Q: The target is a DUF7344 domain-containing protein from Halobacteriales, and the binder is an antibody Fv.

Target sequence: MSGRTTGLAAWPSTADDADRLFAALGSASRREALAELGRRDDPAEVADLAASLAESTDRPDDADEVAVRLWHIDLPKLADLGLVTVDYGTRVAELTPDGRHAAAVTARHENGQ

Starting design: VH: EVQLQESGPSLVKPSQTLSLTCSVTGDSIKKRYWSWIRKFPGNKLEYMGYINEFGDTYYHPSLKSRISITRDTSKNQYYLQLNSVTTEDTATYYCASRFPYVWGAGTTVTVSS VL: DIVLTQSPATLSVTPGDSVSLSCRASQSVDNGLHWYQQKSHESPRLLIKYASLLYSGIPSRFSGSGSGTDFTLSINSVETEDFGMYFCQQNEDIPATFGGGTKLEIK

This is the structural model for those sequences.
Amino acid sequence: MSGRTTGLAAWPSTADDADRLFAALGSASRREALAELGRRDDPAEVADLAASLAESTDRPDDADEVAVRLWHIDLPKLADLGLVTVDYGTRVAELTPDGRHAAAVTARHENGQ
Amino acid sequence: EVQLQESGPSLVKPSQTLSLTCSVTGDSIKKRYWSWIRKFPGNKLEYMGYINEFGDTYYHPSLKSRISITRDTSKNQYYLQLNSVTTEDTATYYCASRFPYVWGAGTTVTVSS
Amino acid sequence: DIVLTQSPATLSVTPGDSVSLSCRASQSVDNGLHWYQQKSHESPRLLIKYASLLYSGIPSRFSGSGSGTDFTLSINSVETEDFGMYFCQQNEDIPATFGGGTKLEIK
Repeated sequence: MSGRTTGLAAWPSTADDADRLFAALGSASRREALAELGRRDDPAEVADLAASLAESTDRPDDADEVAVRLWHIDLPKLADLGLVTVDYGTRVAELTPDGRHAAAVTARHENGQ
Repeated sequence: EVQLQESGPSLVKPSQTLSLTCSVTGDSIKKRYWSWIRKFPGNKLEYMGYINEFGDTYYHPSLKSRISITRDTSKNQYYLQLNSVTTEDTATYYCASRFPYVWGAGTTVTVSS
Repeated sequence: DIVLTQSPATLSVTPGDSVSLSCRASQSVDNGLHWYQQKSHESPRLLIKYASLLYSGIPSRFSGSGSGTDFTLSINSVETEDFGMYFCQQNEDIPATFGGGTKLEIK
């Protein structure tokens, strides 16, 4: 990683950025979605994202419920906050640059950093 | 600034179809989610459903057999159709952007013989 | 459906009083709880989003708190223009639902 960016904590840098982060991270399902997207280098199909998130439970049949929630609730809210984009022709979600930062914050918080 | 305005009949007879138009200015209806909400006498609010930036719809389960939400992106309008109305459908109908909800002025529809 | 229960149903106060309005959800909605004001003959106006974030243009005397199932809207030093209906609304689960409202009225 370039040394230009690591020590600056470039995001959140404004009150609006902080509000968007607070809004996103206040929901367990949105935190989980951001963290899962952050573990991926590539855009994720919503079905694959849902399957990965459902594996945090004992039963895989939760994946259908997770997919419905992602498509109708979590991804739209994250998109409205400018943290993901959704290509609905392919049903693929991808972090924006701000979303990548939010995901990194989510991962640091979960690891106790 | 996004503004929404409902239009349609103020009086509909039982068993007929209620049809309302929401005209949107200040934003494209190809973006975001666009909702219909109604307020009954006695101040009870009911979320009826939405149409999203992809053309997908969601309908409240209690209305699913009677409701249709459509759009005309060339006119920047979206529509509510509610079939087989009864006096219990008497309400003030609002169009609203999905979150944060920017509400239209509302239009009162009375269902009466 | 998630049921939102607002209390009290009516709150009678004198301008200058500080008040708190309650919204309780039947199951957790995390921070997906929002507050609206509706005055007579007007459309609802968003006051607070995501439990505690003040919406643009809303006076700082309004504030929100809570998460999960218990939420509070507070008005510090009520002004005459604040009288009207207050609704909470959740959109963390489908379908989105509203509370029954609290009427804030002059004593």

Which surface of the target does the binder cover?

A: A largely helical face. VL lies against the stretch from Asp19 to Arg30 and reaches Lys77, while VH meets His72, Pro76 and the loop residue Tyr88. Binder residues carry a VH or VL label and are numbered sequentially along each chain; unlabelled residues are the target's. The structures are models, and every effect on binding is computed from them rather than measured.

Q: Each design is compared with its parent, the best so far. What happens in VL with phenylalanine in place of Tyr50, leucine in place of Asn91 and leucine in place of Asp93?

A: A large predicted loss. The variant cannot be placed reliably, so its contacts are unknown. In the parent, VL Tyr50 rests against Ala23, VL Asp93 grazes Arg69 and Ile73, and VL Asn91 hydrogen-bonds to Lys77, which a leucine side chain cannot do.

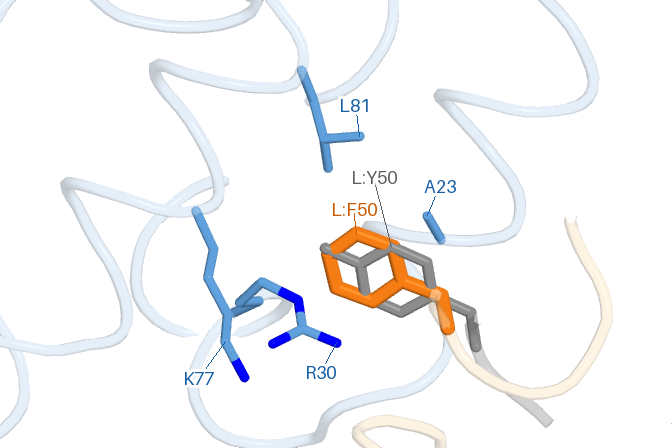
Phenylalanine in place of VL Tyr50 near Ala23, Arg30, Lys77 and Leu81, with the old side chain gray, the new one orange and the target blue. Throughout, dashed lines are the polar contacts of just the one model drawn; the discussion ignores those that don't recur across predictions.

Q: And aspartate in place of VH Tyr101, aspartate in place of VL Asn31 and serine in place of VL Asn91?

A: The predicted loss is again large, and the pose uncertain. VH Tyr101 has no steady contact in the parent, but VL Asn31 bonds to Arg30 and the backbone of Phe22, Ala23 and Gly26. Aspartate lacks the amide's hydrogen-bond donor, which may matter, as may shortening VL Asn91 beside Lys77.

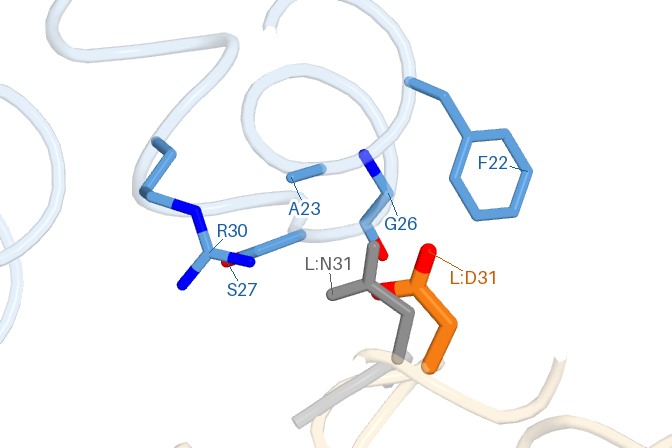
Aspartate in place of VL Asn31, laid onto the parent's pose near Phe22, Ala23, Gly26 and Arg30.

Q: What about aspartate in place of VH Asn52, proline in place of VH Glu53 and alanine in place of VL Ser52?

A: They give a predicted gain and become the parent. VH Asp52 hydrogen-bonds to Trp71, where asparagine had no steady contact. VH Pro53 nestles against Trp71 and Tyr88, its ring plausibly suiting these aromatics better than glutamate. VH Asp56 gains a salt bridge to Arg91, while VL loses a faint touch on Phe22 and some backbone bonds.

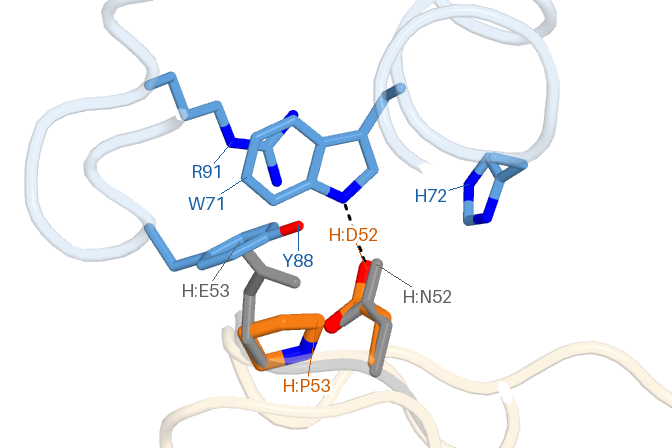
Aspartate in place of VH Asn52 and proline in place of VH Glu53 near Trp71 and Tyr88, with the old binder laid onto the new pose.

Q: How does a design fare with tryptophan in place of VH Tyr33, asparagine in place of VH Tyr101 and alanine in place of VL Glu92?

A: It suffers a large predicted loss. VL Glu92 bonds to Ser27 and forms salt bridges with Arg30, Arg69 and Lys77; alanine gives these up, a likely cost in so basic a patch. VH Trp33 leans on Trp71 but drops the tyrosine's backbone bond there and its contacts with Pro76 and Tyr88. VH position 101 stays out of contact.

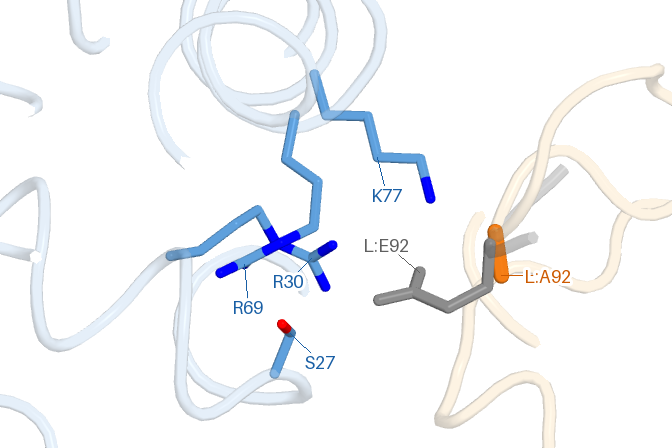
Alanine in place of VL Glu92 near Ser27, Arg30, Arg69 and Lys77.

Q: Take glutamine in place of VH Asp52, tryptophan in place of VH Phe54 and glutamate in place of VL Gly32.

A: The result is a large predicted loss, despite new salt bridges from VL Glu32 to Arg30 and Lys77. VH Gln52 loses the bond to Trp71, and VH Trp54 keeps Tyr88 and Gly89 but loses Arg91. VL Lys49 and VL Tyr50 also let go of Asp80, so the new charge pairs may come at their neighbours' expense.

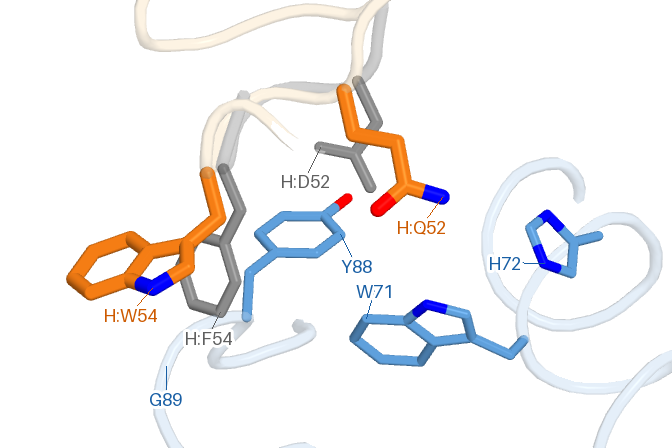
Tryptophan in place of VH Phe54 and glutamine in place of VH Asp52 near Trp71 and Tyr88, with the old binder laid onto the new pose.

Q: What follows from methionine in place of VH Phe99, arginine in place of VH Tyr101 and tryptophan in place of VL Asn31?

A: A large predicted loss, with no dependable model of the complex. The parent's VH Phe99 covers Pro76, Lys77 and Asp80, and VH Tyr101 has no steady partner. Tryptophan may be too bulky where VL Asn31 tucks against Gly26.

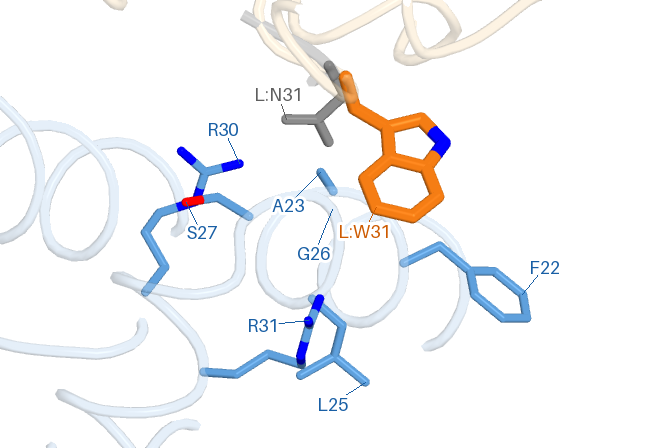
Tryptophan in place of VL Asn31, laid onto the parent's pose near Ala23, Gly26 and Arg30.

Q: And serine in place of VH Tyr33, aspartate in place of VH Gly55 and leucine in place of VL Ile94?

A: A gain is predicted, making this the parent. VL Leu94 adds His72 to the isoleucine's contact with Ile73, perhaps through a better-fitting shape. VH Ser33 gives up Trp71 and Pro76 and only skims Tyr88, while VH Asp55 makes no steady contact. VH Asp52 trades Trp71 for Tyr88, and VH Tyr101 reaches Asp80. No single mutation can be credited.

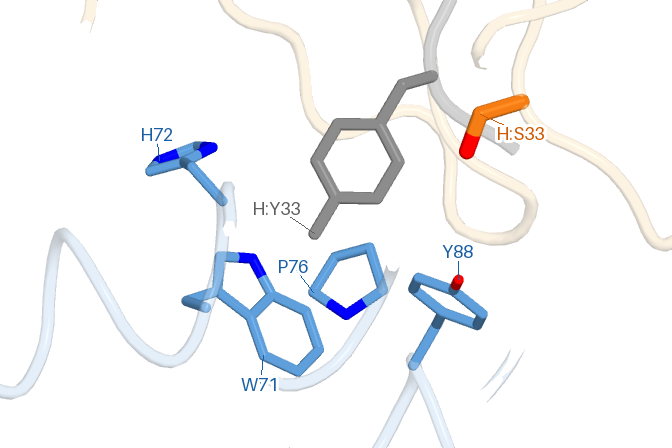
Serine in place of VH Tyr33 near Trp71, His72, Pro76 and Tyr88.

Q: What of methionine in place of VH Ser33, glutamine in place of VH Tyr58 and asparagine in place of VL Leu53?

A: Predicted binding is about unchanged, so the parent stays. VH Met33 reaches Pro76 and Tyr88, and VH Gln58 touches His72 as tyrosine did. VL Asn53 loses Phe22 but adds a bond to the backbone of Asp19. These positions may be tolerant, or the effects may cancel.

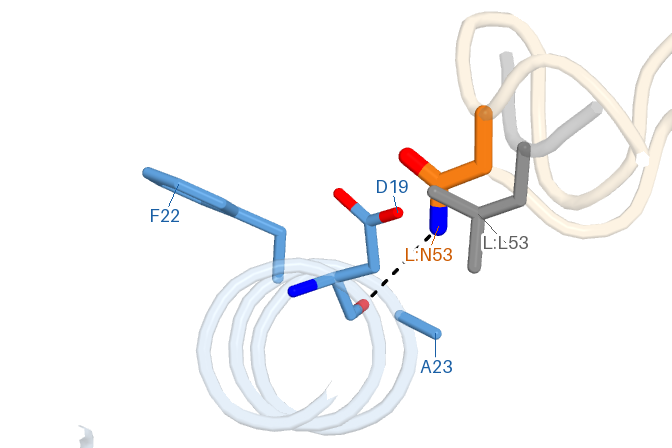
Asparagine in place of VL Leu53 near Asp19, Phe22 and Ala23.

Q: Consider serine in place of VH Phe54, aspartate in place of VL Asn31 and serine in place of VL Asn91.

A: That brings a large predicted loss. VL Asp31 forms a salt bridge with Arg30 but loses the bond to Ala23's backbone, which presumably needs a donor. VL Ser91 still bonds to Lys77 but no longer lies snugly against it. VH Ser54 keeps Tyr88 and loses Gly89.

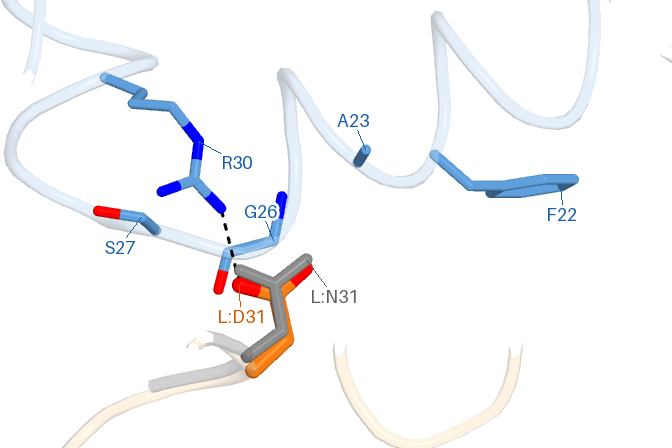
Aspartate in place of VL Asn31 near Ala23, Gly26 and Arg30.

Q: Within VL, what about glutamine in place of Asp30, leucine in place of Asn31 and tyrosine in place of Asn91?

A: Together they cause a large predicted loss. VL Gln30 preserves the contacts with Ser27 and Ala28, but VL Leu31 cannot bond to Ala23 or Arg30. VL Tyr91 reaches His72 and Ile73 while losing the side-chain bond to Lys77. The added nonpolar contact apparently fails to repay the lost bonds.

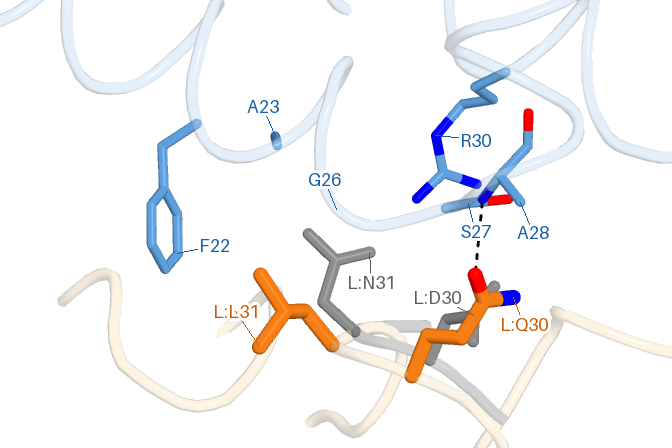
Leucine in place of VL Asn31 and glutamine in place of VL Asp30 near Ala23, Ser27, Ala28 and Arg30.

Q: And serine in place of VH Phe54, histidine in place of VH Phe99 and aspartate in place of VL Asn31?

A: Here the prediction is a plain loss. VH Ser54 again loses Gly89, and VL Asp31 again pairs with Arg30 while losing Ala23. VH His99 still covers Pro76, Lys77 and Asp80, though VH Tyr101 leaves Asp80. The earlier design with VH Ser54 and VL Asp31 falls further, hinting that keeping VL Asn91 helps, although VH position 99 also differs.

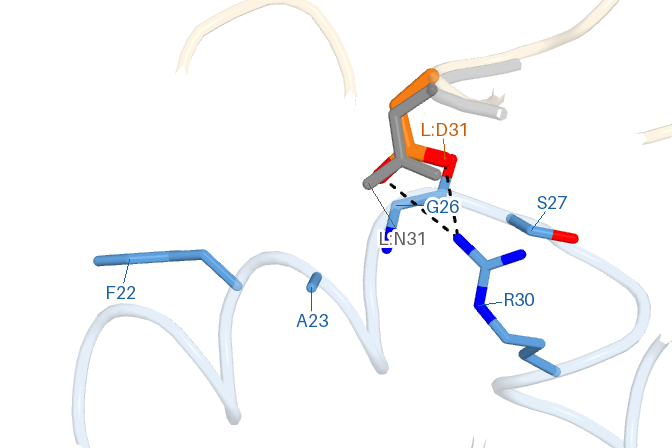
Aspartate in place of VL Asn31 beside Phe22, Ala23, Gly26 and Arg30.

Q: What comes of tryptophan in place of VH Asp52, asparagine in place of VH Tyr101 and glutamine in place of VL Tyr50?

A: A large loss is predicted. VH Trp52 adds Trp71 and His72 to the contact with Tyr88, but VH Asn101 leaves Asp80. VL Gln50 retains only Ala23, losing Lys77, Asp80 and Leu81. VH Phe99 also comes away, suggesting that the aromatic cover over this helix has loosened.

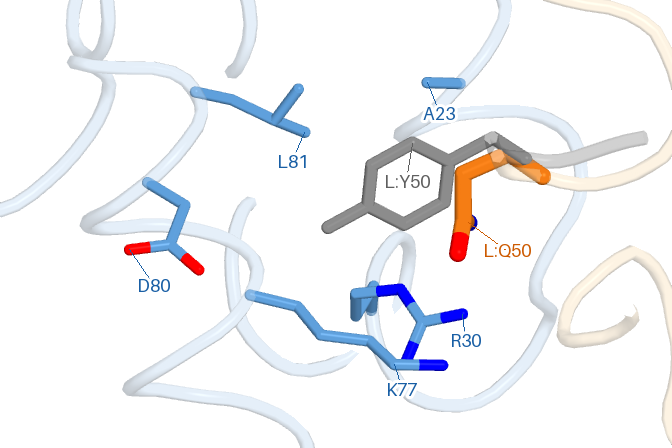
Glutamine in place of VL Tyr50 near Ala23, Lys77, Asp80 and Leu81.

Q: How about isoleucine in place of VH Arg98, phenylalanine in place of VH Tyr101 and asparagine in place of VL Glu92?

A: This design shows a large predicted loss. VH Ile98 loses arginine's bond to the His72 backbone, and VH Phe101 lacks the hydroxyl that bonded to Asp80. VL Asn92 bonds to Arg69 but forfeits Ser27 and the salt bridges to Arg30 and Lys77. As with alanine, the missing charge probably hurts, even though it sat near acidic Asp74.

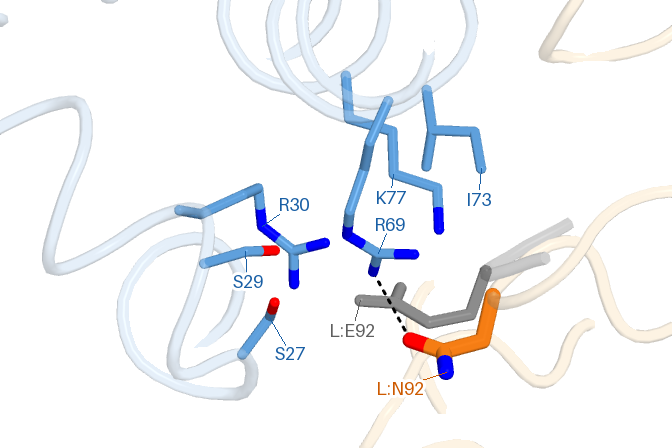
Asparagine in place of VL Glu92 near Ser27, Arg30, Arg69 and Lys77.

Q: And lysine in place of VH Phe99, tryptophan in place of VL Asn91 and valine in place of VL Leu94?

A: The predicted loss is large, and the binder's position unresolved. In the parent, VH Phe99 and VL Asn91 both meet Lys77, which lysine could repel and tryptophan could crowd. Valine also shortens the side chain lying against His72 and Ile73.

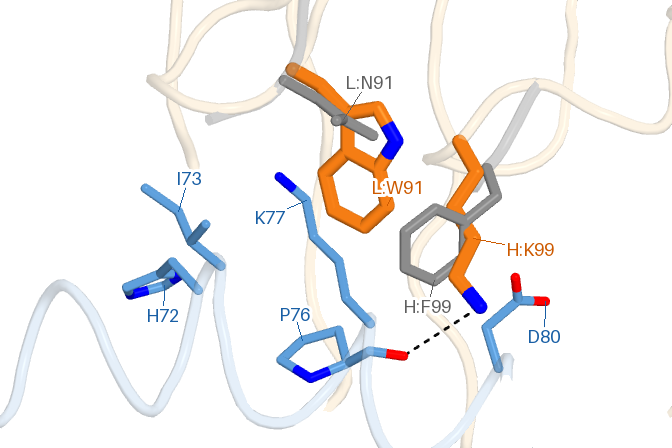
Tryptophan in place of VL Asn91 and lysine in place of VH Phe99 near Pro76, Lys77 and Asp80.

Q: What happens with histidine in place of VH Phe99, aspartate in place of VH Tyr101 and aspartate in place of VL Asn31?

A: A large predicted loss, without a trustworthy pose. The mutations at VH Phe99 and VL Asn31 have appeared together in a milder loss. The further cost may come from putting an acid where VH Tyr101 meets Asp80, though VH position 54 differs too.

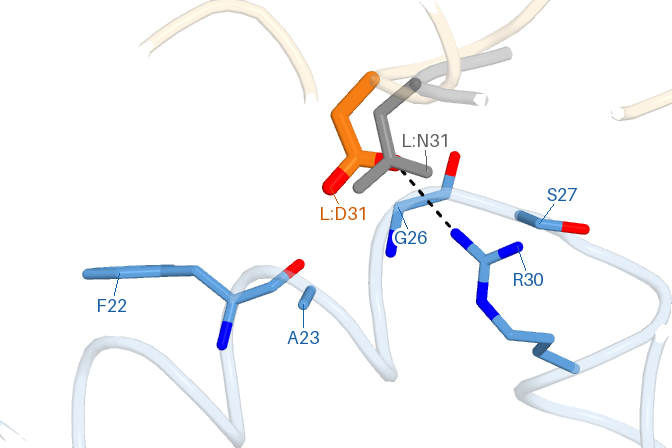
Aspartate in place of VL Asn31 with Phe22, Ala23, Gly26 and Arg30.

Q: Take serine in place of VH Asp56, lysine in place of VH Arg98 and proline in place of VL Asp93.

A: They produce a large predicted loss and no reliable placement. Serine cannot keep VH Asp56's salt bridge to Arg91, and lysine may not reproduce VH Arg98's bond to His72. VL Asp93 only brushes Ile73, but proline could distort its loop.

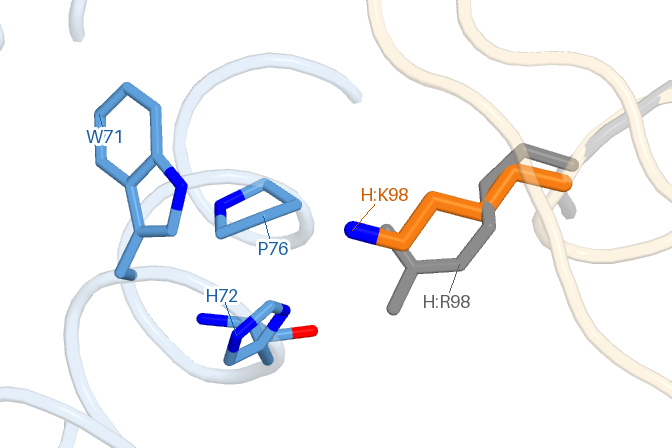
Lysine in place of VH Arg98, laid onto the parent's pose near Trp71, His72 and Pro76.

Q: And glycine in place of VH Phe54, glutamate in place of VL Tyr55 and glutamate in place of VL Asp93?

A: These yield a predicted gain and are kept. VL Glu93 forms a salt bridge with Arg69, plausibly thanks to its longer reach. VH Gly54 gives up most contact with Tyr88 and Gly89, while VH Asp56 gains a bond to Trp71. VL position 55 has no steady contact either way. VH Tyr101 leaves Asp80, so that bond appears dispensable.

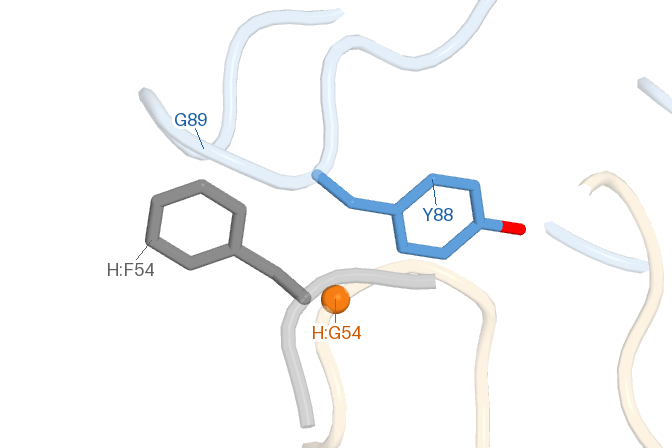
Glycine in place of VH Phe54 near Tyr88 and Gly89.

Q: Which design is best overall?

A: That last one, with a confidently modelled interface and a large predicted gain over the start. It carries forward Ser33, Asp52, Pro53, Gly54 and Asp55 in VH, and Ala52, Glu55, Glu93 and Leu94 in VL.

Final design: VH: EVQLQESGPSLVKPSQTLSLTCSVTGDSIKKRSWSWIRKFPGNKLEYMGYIDPGDDTYYHPSLKSRISITRDTSKNQYYLQLNSVTTEDTATYYCASRFPYVWGAGTTVTVSS VL: DIVLTQSPATLSVTPGDSVSLSCRASQSVDNGLHWYQQKSHESPRLLIKYAALLESGIPSRFSGSGSGTDFTLSINSVETEDFGMYFCQQNEELPATFGGGTKLEIK

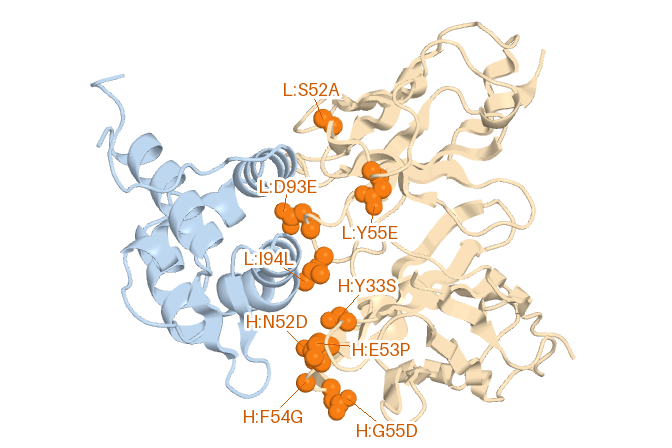
The final complex, with the target pale blue, the binder pale orange and side chains that differ from the start as orange spheres.

Q: What does this target want from a binder?

A: The mutations come in groups, so individual roles are inferred. The predictions favor acids facing the target's basic residues: VL Glu92 at Arg30, Arg69 and Lys77, VL Glu93 at Arg69, and VH Asp56 at Arg91. They favor small amides at VL Asn31, for the backbone around Ala23, and VL Asn91, for Lys77, along with VH Arg98 for the His72 backbone. Aromatic VH Phe99 and VL Tyr50 cover the helix from Pro76 to Leu81, VL Leu94 fits against His72 and Ile73, and VH Asp52 and VH Pro53 meet Tyr88. Large rings seem unnecessary at VH positions 33 and 54.

The changes to avoid, by these predictions, are neutralizing VL Glu92, replacing either asparagine, stripping the aromatic cover, and adding bulk or salt bridges at the cost of existing hydrogen bonds.